# Fitting a minibinder to a helix-turn-helix protein

The surface this binder covers, on a helix-turn-helix protein from Desmospora activa, is mostly helical and mixes aromatic and aliphatic side chains with charged ones. The binder is an 88-residue miniprotein that meets it mainly through helices 1 and 4.

Target sequence: MVEDRDPNQPHSRWTQIYKALADEKRLRILRAIQQGVDTLPALSADIGMPKTTLHHHLTLLRSARLVTMEGSRYRFDQYTWSVCREELEQYLGIESDDVS

Starting binder: SSSSLFISMVESLIELARRLPEKEADSKNERIRRAVSALEDRAKELAEELKKVKKGGKGKEKEEDELIKLLAKFIEASIELIEEIEKQ

Predicted complex (target, then binder):
């Protein structure tokens, strides 16, 4: 994988997000955050994952901008997800206008 | 009716998966056709598991664990298709 992604290509952005999501552990972390388990100690206890491993995965999720931090609390970034989804939908031609 | 944020994310990914294989199904590139077929299989498995999760009841945590496993496989198949398309 090239170190610099092409940020001017829409599929490059959502491909980056997909790669961050392509891991069972990271998906479990996202689910837990969305359920309100949002600090490193709480996530470690809930998932049963060592804090150092958990921090690594959280760093990957933050790098993809799927997760942000507010103080010591992690948050799912719904805006990033929504924008990425909308861009992918436009790329694929998925718009309700075509049905009316 | 109301879905968790995680379930909504899964639903969005399944809907997107219906469109990508349709665009590439008639490709002359055998690797792309295989990747399309694999993605379609993963999408069917994921959609079936999503139905179980949305029903709720006993075993919901077990079904959500299975959903996560299938979701990861689905996303891997999506990446593989995209990468084959980009190699053309």
């Amino acid at each position: 994988m090239v170190e610099d992604r092409d940020p001017n290509q829409p599929h490059s952005r959502w491909t980056q997000i997909y790669k961050a999501l392509a891991d069972e552990k990271r998906l479990r972390i996202l689910r837990a955050i969305q359920q309100g388990v949002d600090t490193l100690p709480a996530l470690s206890a809930d998932i049963g994952m060592p804090k150092t491993t958990l921090h690594h995965h959280l760093t990957l999720l933050r790098s993809a901008r799927l997760v942000t931090m507010e103080g010591s609390r992690y948050r799912f970034d719904q805006y990033t997800w929504s924008v990425c989804r909308e861009e992918l939908e436009q790329y694929l031609g998925i718009e309700s206008d075509d049905v009316s | 009716s109301s879905s968790s944020l995680f379930i909504s994310m899964v639903e969005s990914l399944i809907e997107l998966a219906r469109r990508l294989p349709e665009k590439e199904a008639d490709s002359k590139n055998e690797r792309i056709r295989r990747a399309v077929s694999a993605l379609e299989d993963r999408a069917k498995e994921l959609a079936e598991e999503l139905k179980k999760v949305k029903k709720g009841g006993k075993g919901k945590e077990k079904e959500e664990d299975e959903l996560i496993k299938l979701l990861a496989k689905f996303i891997e198949a999506s990446i593989e298709l995209i990468e084959e398309i980009e190699k053309q």

All structures and effects here come from comparing computer predictions of the complex, not from measurements. Substitutions are always in the binder, and each mutant is built on, and compared with, the best design so far.

## 1. L5K

Problem: L5, in helix 1, rests against target Q34. What happens with lysine there?

Solution: Predicted affinity is about the same, so leucine stays. The lysine only grazes Q34, suggesting that this contact contributes little.

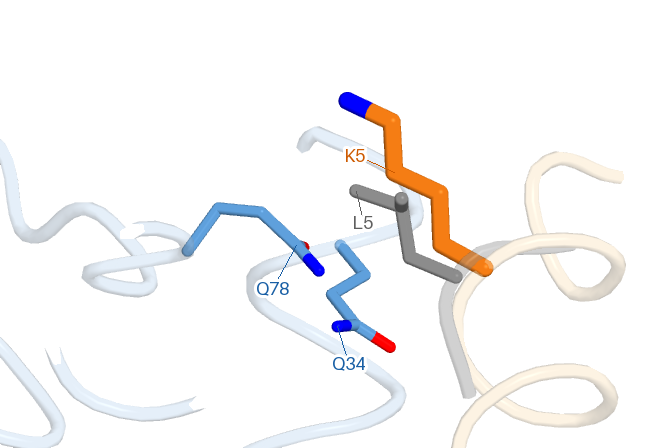
L5K near target Q34 and Q78, with the old side chain gray, the new one orange and target residues blue. Here and below, any dashes link polar atoms that lie close in one sampled model; the description keeps to bonds found in a majority of the models.

## 2. I82Y

Problem: I82, in helix 4, touches target W14. How does an aromatic ring fare?

Solution: No real change in affinity is expected, and the mutant is set aside. Tyrosine meets target Y18 instead, perhaps an even trade.

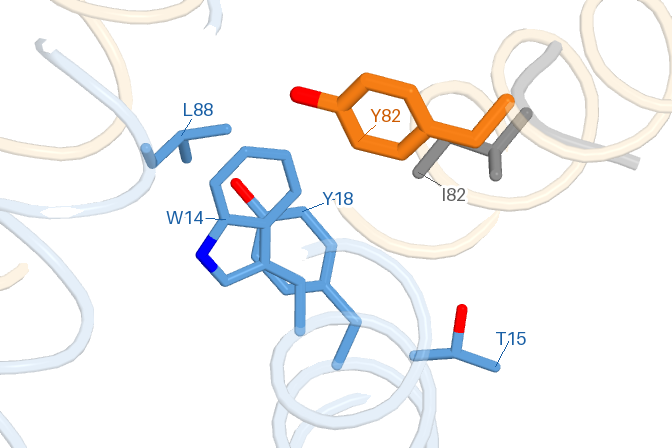
I82Y among target W14, T15, Y18 and L88.

## 3. E86Q

Problem: E86, late in helix 4, brushes target H11. Does removing its charge matter?

Solution: Predicted affinity holds level, so glutamate remains. Glutamine settles against H11 without evident benefit.

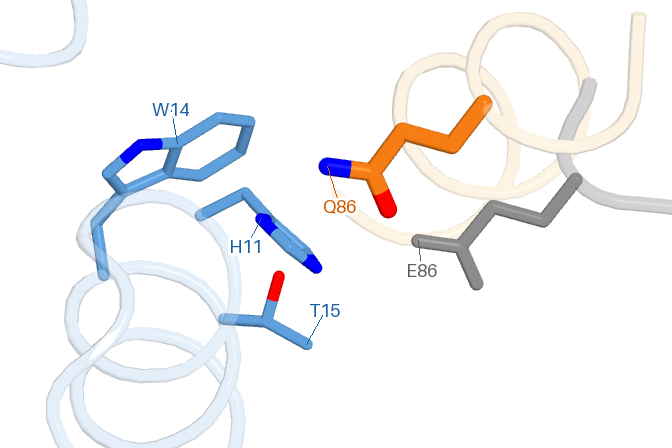
E86Q beside target H11, W14 and T15.

## 4. L13V, R19E, I79D

Problem: In helix 1, L13 contacts target Y18 and W81, and R19 contacts target I94. In helix 4, I79 lies against target Y18 and K19. What do a valine and two acids do?

Solution: Predicted affinity is far lower, and the mutant is dropped. It cannot be placed reliably on the target, so its contacts are unknown. Shortening a central side chain and putting charges against nonpolar surface could both contribute.

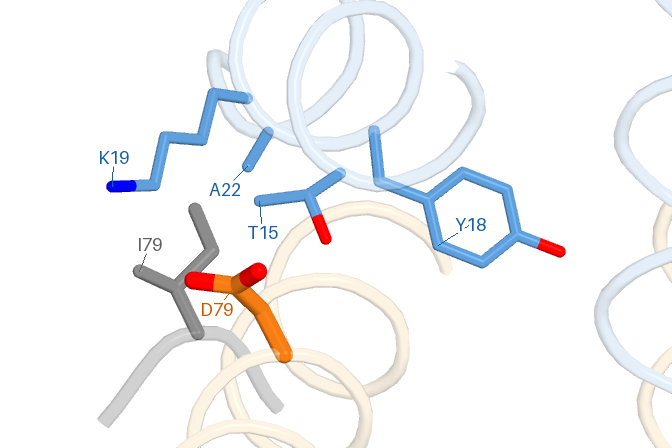
I79D with target T15, Y18, K19 and A22.

## 5. K23M, E64D, I68V

Problem: K23, in helix 2, grazes target L92. In helix 4, E64 forms a salt bridge with target R31, and I68 nestles among target E24, L27, R28 and R31. What follows from replacing all three?

Solution: Expected affinity hardly moves, and none is kept. M23 leans on L92, while D64 and V68 both let go of R31. The gain and losses may cancel.

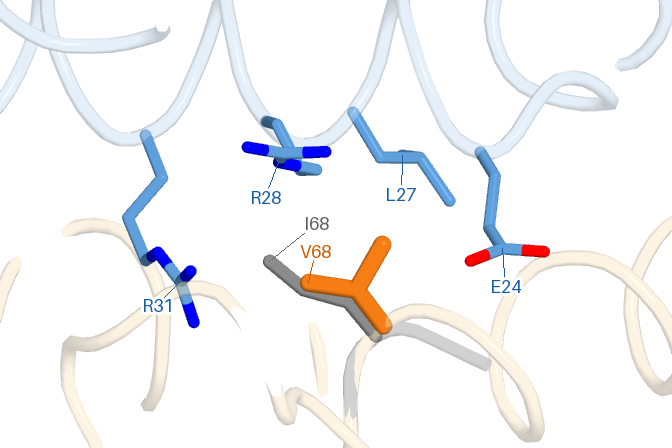
I68V among target E24, L27, R28 and R31.

## 6. F6Q, M9W, L20I

Problem: In helix 1, F6 lies on target R31 and makes a backbone hydrogen bond to target Q34, while M9 touches target W81. Loop residue L20 touches target L92. How does this combination fare?

Solution: It is expected to reduce affinity greatly and is discarded. Q6 scarcely reaches Q34, W9 still meets W81, and I20 adds target I94. The binder shifts, and its S12 leaves target R85. Losing the phenyl ring or crowding position 9 may be responsible.

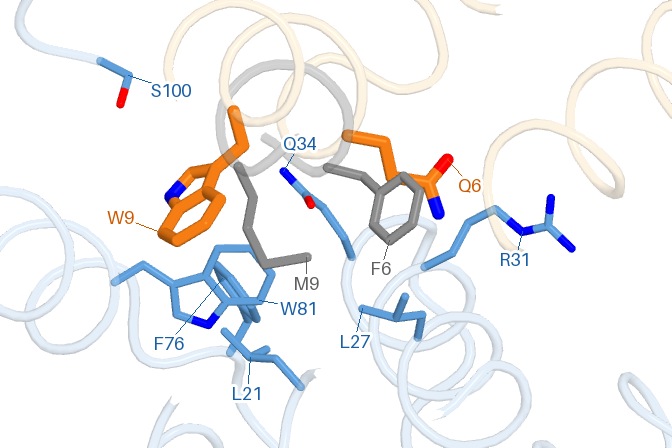
M9W and F6Q with target residues including R31, Q34, F76 and W81.

## 7. L5V

Problem: Does shortening L5, which touches target Q34, make a difference?

Solution: Predicted affinity is essentially unchanged, and leucine stays. Valine still reaches Q34, and binder S2 meets target Q35. Position 5 appears tolerant.

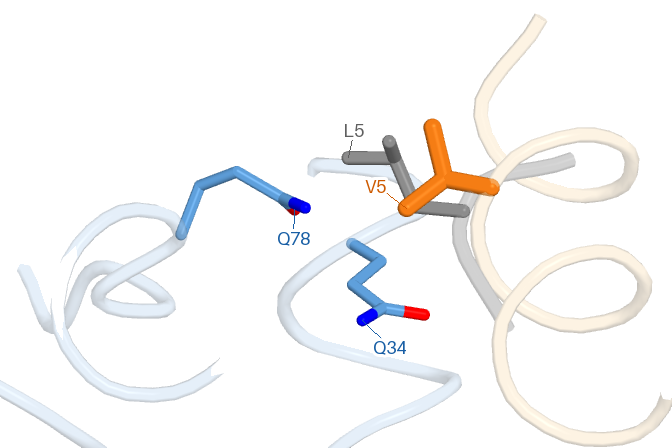
L5V near target Q34 and Q78.

## 8. L5F, I68Q, I79L

Problem: L5 touches target Q34, I68 sits among target E24, L27, R28 and R31, and I79 contacts target Y18 and K19. What do a ring, an amide and a leucine bring?

Solution: Much lower predicted affinity rules this mutant out. F5 adds target F76, and L79 keeps both partners. Q68 touches L27 and hydrogen-bonds to R31 and the E24 backbone, but salt bridges from binder D65 to R28 and binder E83 to K19 vanish. The hydrogen bonds may not repay the cost of burying a polar group, though I68Q is not tested alone.

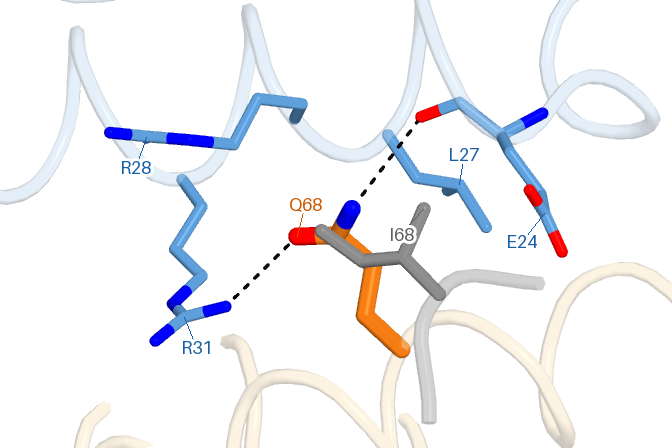
I68Q among target E24, L27, R28 and R31.

## 9. L13I, E64L, I75F

Problem: L13 touches target Y18 and W81, E64 pairs with target R31, and I75, in helix 4, contacts target Y18, L21 and A22. How do three nonpolar replacements fare?

Solution: Affinity is predicted to be similar, so none carries forward. L64 lies against R31 and F75 adds W81, but I13 loses Y18 and binder E83 loses its bridge to target K19. These changes may offset one another.

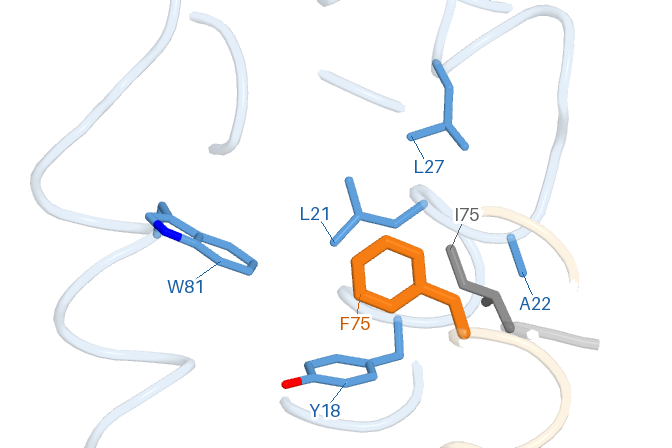
I75F with target Y18, L21, A22, L27 and W81.

## 10. E64M

Problem: What if methionine replaces E64, the salt-bridge partner of target R31?

Solution: Predicted affinity is higher, making this the best design so far. M64 lies against R31, which now pairs with binder E61. Binder K23 gains target L92, while binder F6 loses its hydrogen bond and I68 its R31 contact. Flexible methionine plausibly covers the arginine's hydrocarbon stem while a neighbor satisfies its charge.

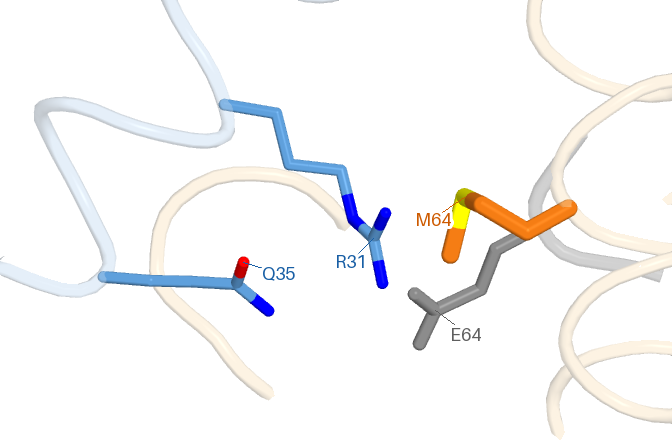
E64M beside target R31 and Q35.

## 11. S12E, L13I, S78L

Problem: Binder S12, in helix 1, now hydrogen-bonds to target R85. L13 touches target Y18 and W81, and S78, in helix 4, also touches Y18. What does changing them do?

Solution: Expected affinity stays level, and the mutant is not kept. E12 forms a salt bridge with R85 and a hydrogen bond to W81, L78 keeps Y18, and I13 loses it. New polar contacts may gain little because they compete with water.

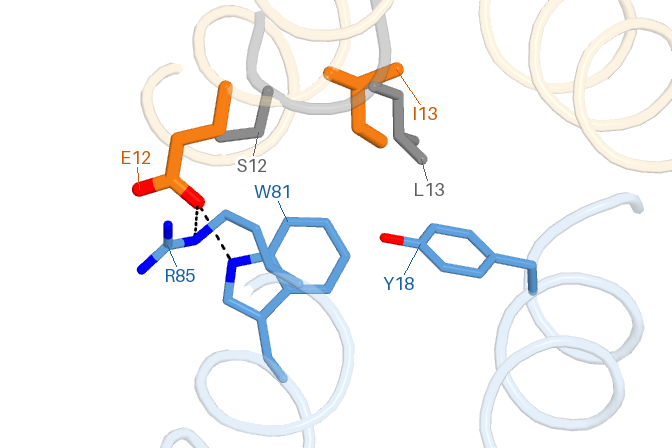
S12E and L13I with target Y18, W81 and R85.

## 12. S2R, L5K, I75F

Problem: S2, in helix 1, has no lasting partner, L5 touches target Q34 and F76, and I75 contacts target Y18, L21 and A22. What comes of two positive charges and a ring?

Solution: Little changes in predicted affinity, so all three are left behind. R2 finds no partner, K5 loses F76, and F75 adds target W81. Binder L13 loses Y18, so the ring may merely redistribute packing.

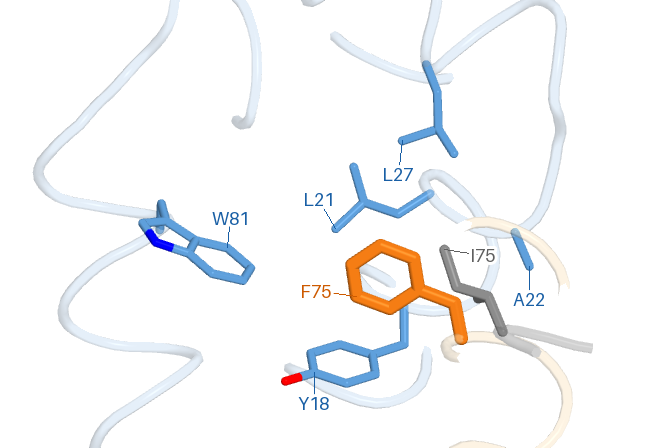
I75F amid target Y18, L21, A22, L27 and W81.

## 13. I75F, I79A, I82L

Problem: All three isoleucines now touch target Y18. I75 also meets target L21 and A22, and I79 target K19. Does reshaping this face of helix 4 matter?

Solution: Predicted affinity is comparable, and the isoleucines stay. F75 adds target L27 and L82 adds target W14, while A79 gives up K19. This face seems to accept several nonpolar arrangements.

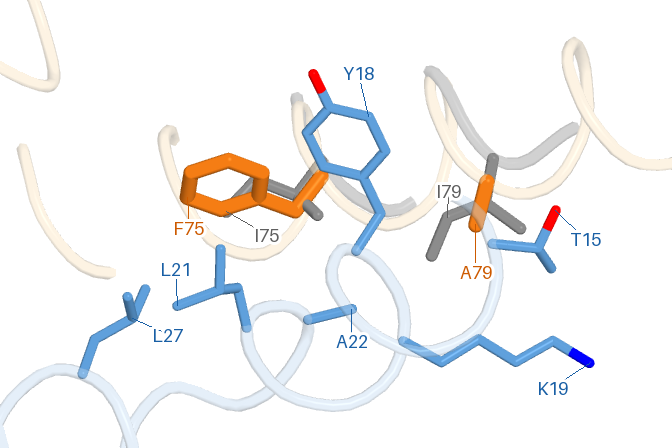
I75F and I79A with target residues including Y18, K19 and L27.

## 14. L71M, S78L, I79A

Problem: Along helix 4, L71 touches target L27, S78 target Y18, and I79 target Y18 and K19. What does redistributing their bulk do?

Solution: It is expected to enhance affinity, and the mutant becomes the best design so far. M71 keeps L27, L78 spans Y18 and target L88, and A79 only skims K19. Binder L5, M9 and P21 gain target Q78, F76 and L92, respectively, though M9 leaves target L30 and binder K23 leaves L92. Broader nonpolar coverage may explain the result, but no substitution is isolated, and S78L and I79A each appear in earlier neutral mutants.

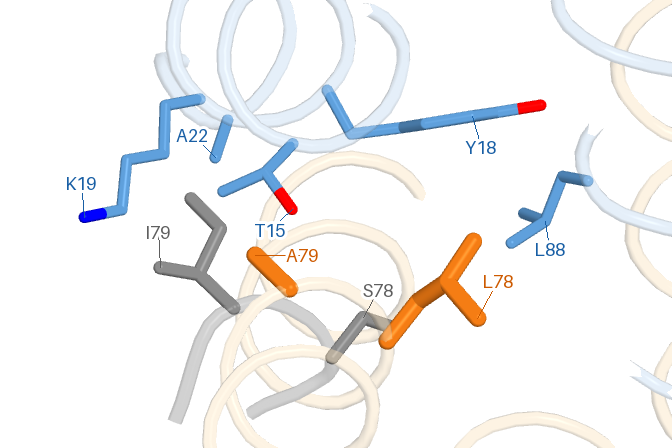
I79A and S78L with target residues including Y18, K19 and L88.

## 15. S2R, I75F, A79V

Problem: S2 grazes target Q34 and Q35, I75 contacts target Y18, L21, A22 and L27, and A79 skims target K19. What if all three grow?

Solution: Affinity is expected to stay much the same, so none is adopted. R2 makes no stable contact, F75 trades L27 for target W81, and V79 reaches Y18 and K19. Extra bulk here seems unnecessary.

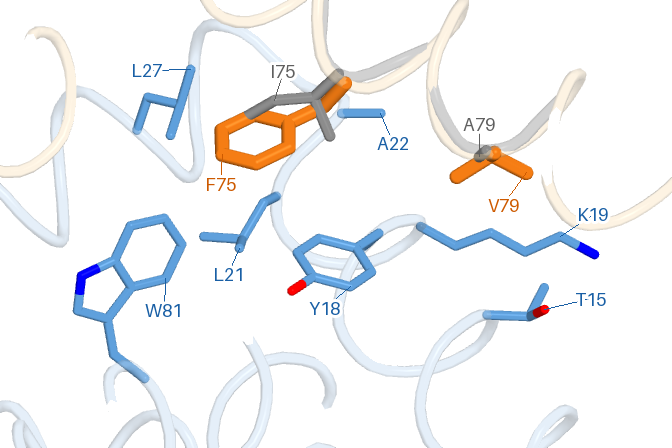
I75F and A79V with target residues including Y18, K19, L27 and W81.

## 16. S2R

Problem: S2 lightly brushes target Q34 and Q35. What does arginine do on its own?

Solution: Predicted affinity is about equal, and serine stays. Arginine again finds no partner. A few helix 4 contacts lapse, apparently at little cost.

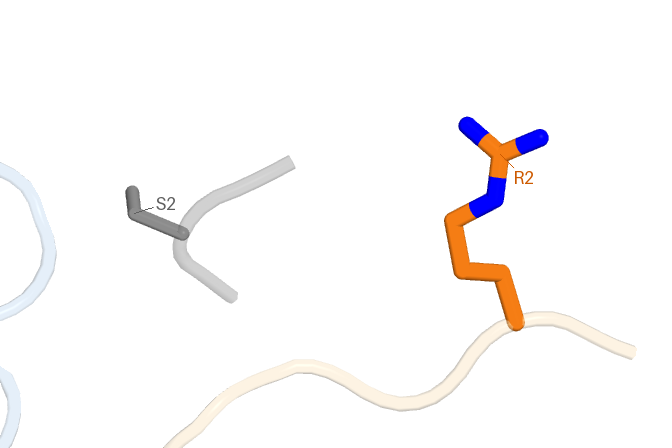
S2R, with the old binder laid onto the new pose and no target residue close enough to draw.

## 17. E86M

Problem: Binder E86 now hydrogen-bonds to target S12. How does methionine compare?

Solution: The two are about even in predicted affinity, so glutamate remains. M86 touches target H11, W14 and Y91, while binder I82 moves from W14 to target Y18. The new packing may just replace what is lost.

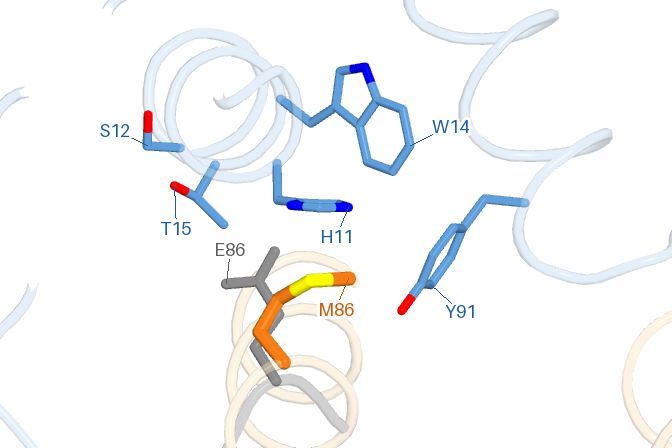
E86M among target H11, S12, W14, T15 and Y91.

## 18. S3N, S8K, L13I

Problem: In helix 1, S3 and S8 have no regular partners, and L13 touches target W81. What do these substitutions do together?

Solution: Predicted affinity is lower, and the mutant is rejected. N3 hydrogen-bonds to target R31 and Q35, K8 stays free, and I13 keeps W81. Despite further new polar contacts, binder F6 loses target Q34 and binder P21 loses target L92 and G93. That lost packing may matter, but the contacts single out no cause.

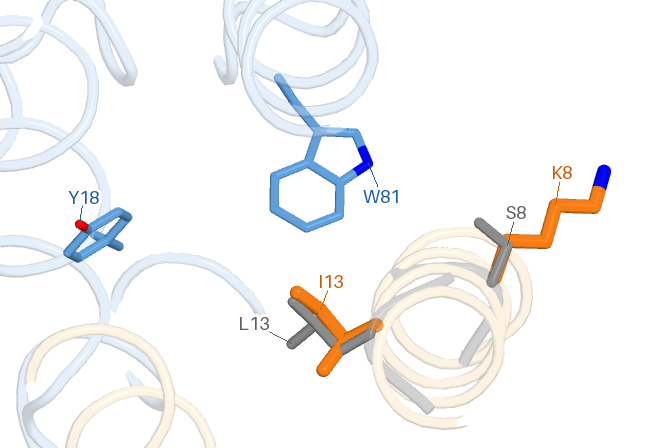
L13I and S8K with target Y18 and W81.

## 19. K55E

Problem: K55, in helix 3, makes no sustained contact with the target. Does reversing its charge matter?

Solution: Expected affinity is practically unchanged, and lysine stays. E55 also lies off the interface, which probably explains the indifference.

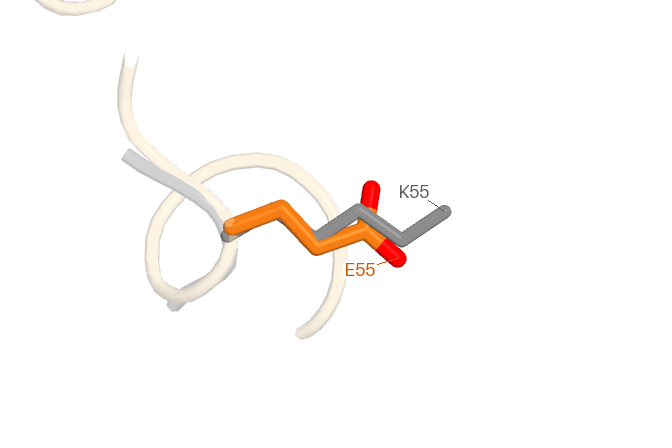
K55E, with no target residue near enough to draw.

## What this target wants

The best design overall is mutant 14, which carries E64M, L71M, S78L and I79A and has higher predicted affinity than the start.

Final binder: SSSSLFISMVESLIELARRLPEKEADSKNERIRRAVSALEDRAKELAEELKKVKKGGKGKEKEMDELIKLMAKFIEALAELIEEIEKQ

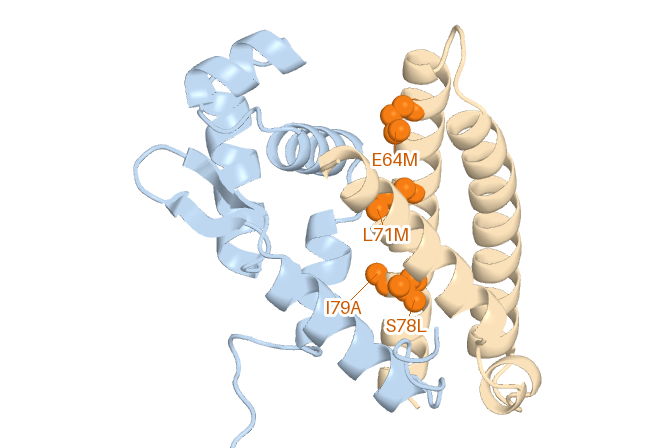
The final complex, with the target pale blue, the binder pale orange and side chains that differ from the start as orange spheres.

The predictions favor a nonpolar stripe along binder helix 4. I68 and M71 cover target L27, I75 sits on target Y18, L21 and A22, and L78 and I82 together reach target Y18, W14 and L88. Position 79 can be as small as alanine, and phenylalanine at 75 shows no advantage in any combination tried.

On the other side, they favor hydrophobic F6, M9 and L13 against the target's R31, F76 and W81, with binder L20 and P21 on target L92. Around target R31, the preferred arrangement is methionine at 64 with an acid at 61. Binder D65 and E83 supply acids for target R28 and K19.

Binder positions 2, 5, 55 and 86 appear tolerant. The largest predicted losses come from mutants that put a polar or charged side chain at 6, 68 or 79. Each carries other substitutions too, but the cautious course is to keep those positions nonpolar and avoid trading their packing for hydrogen bonds.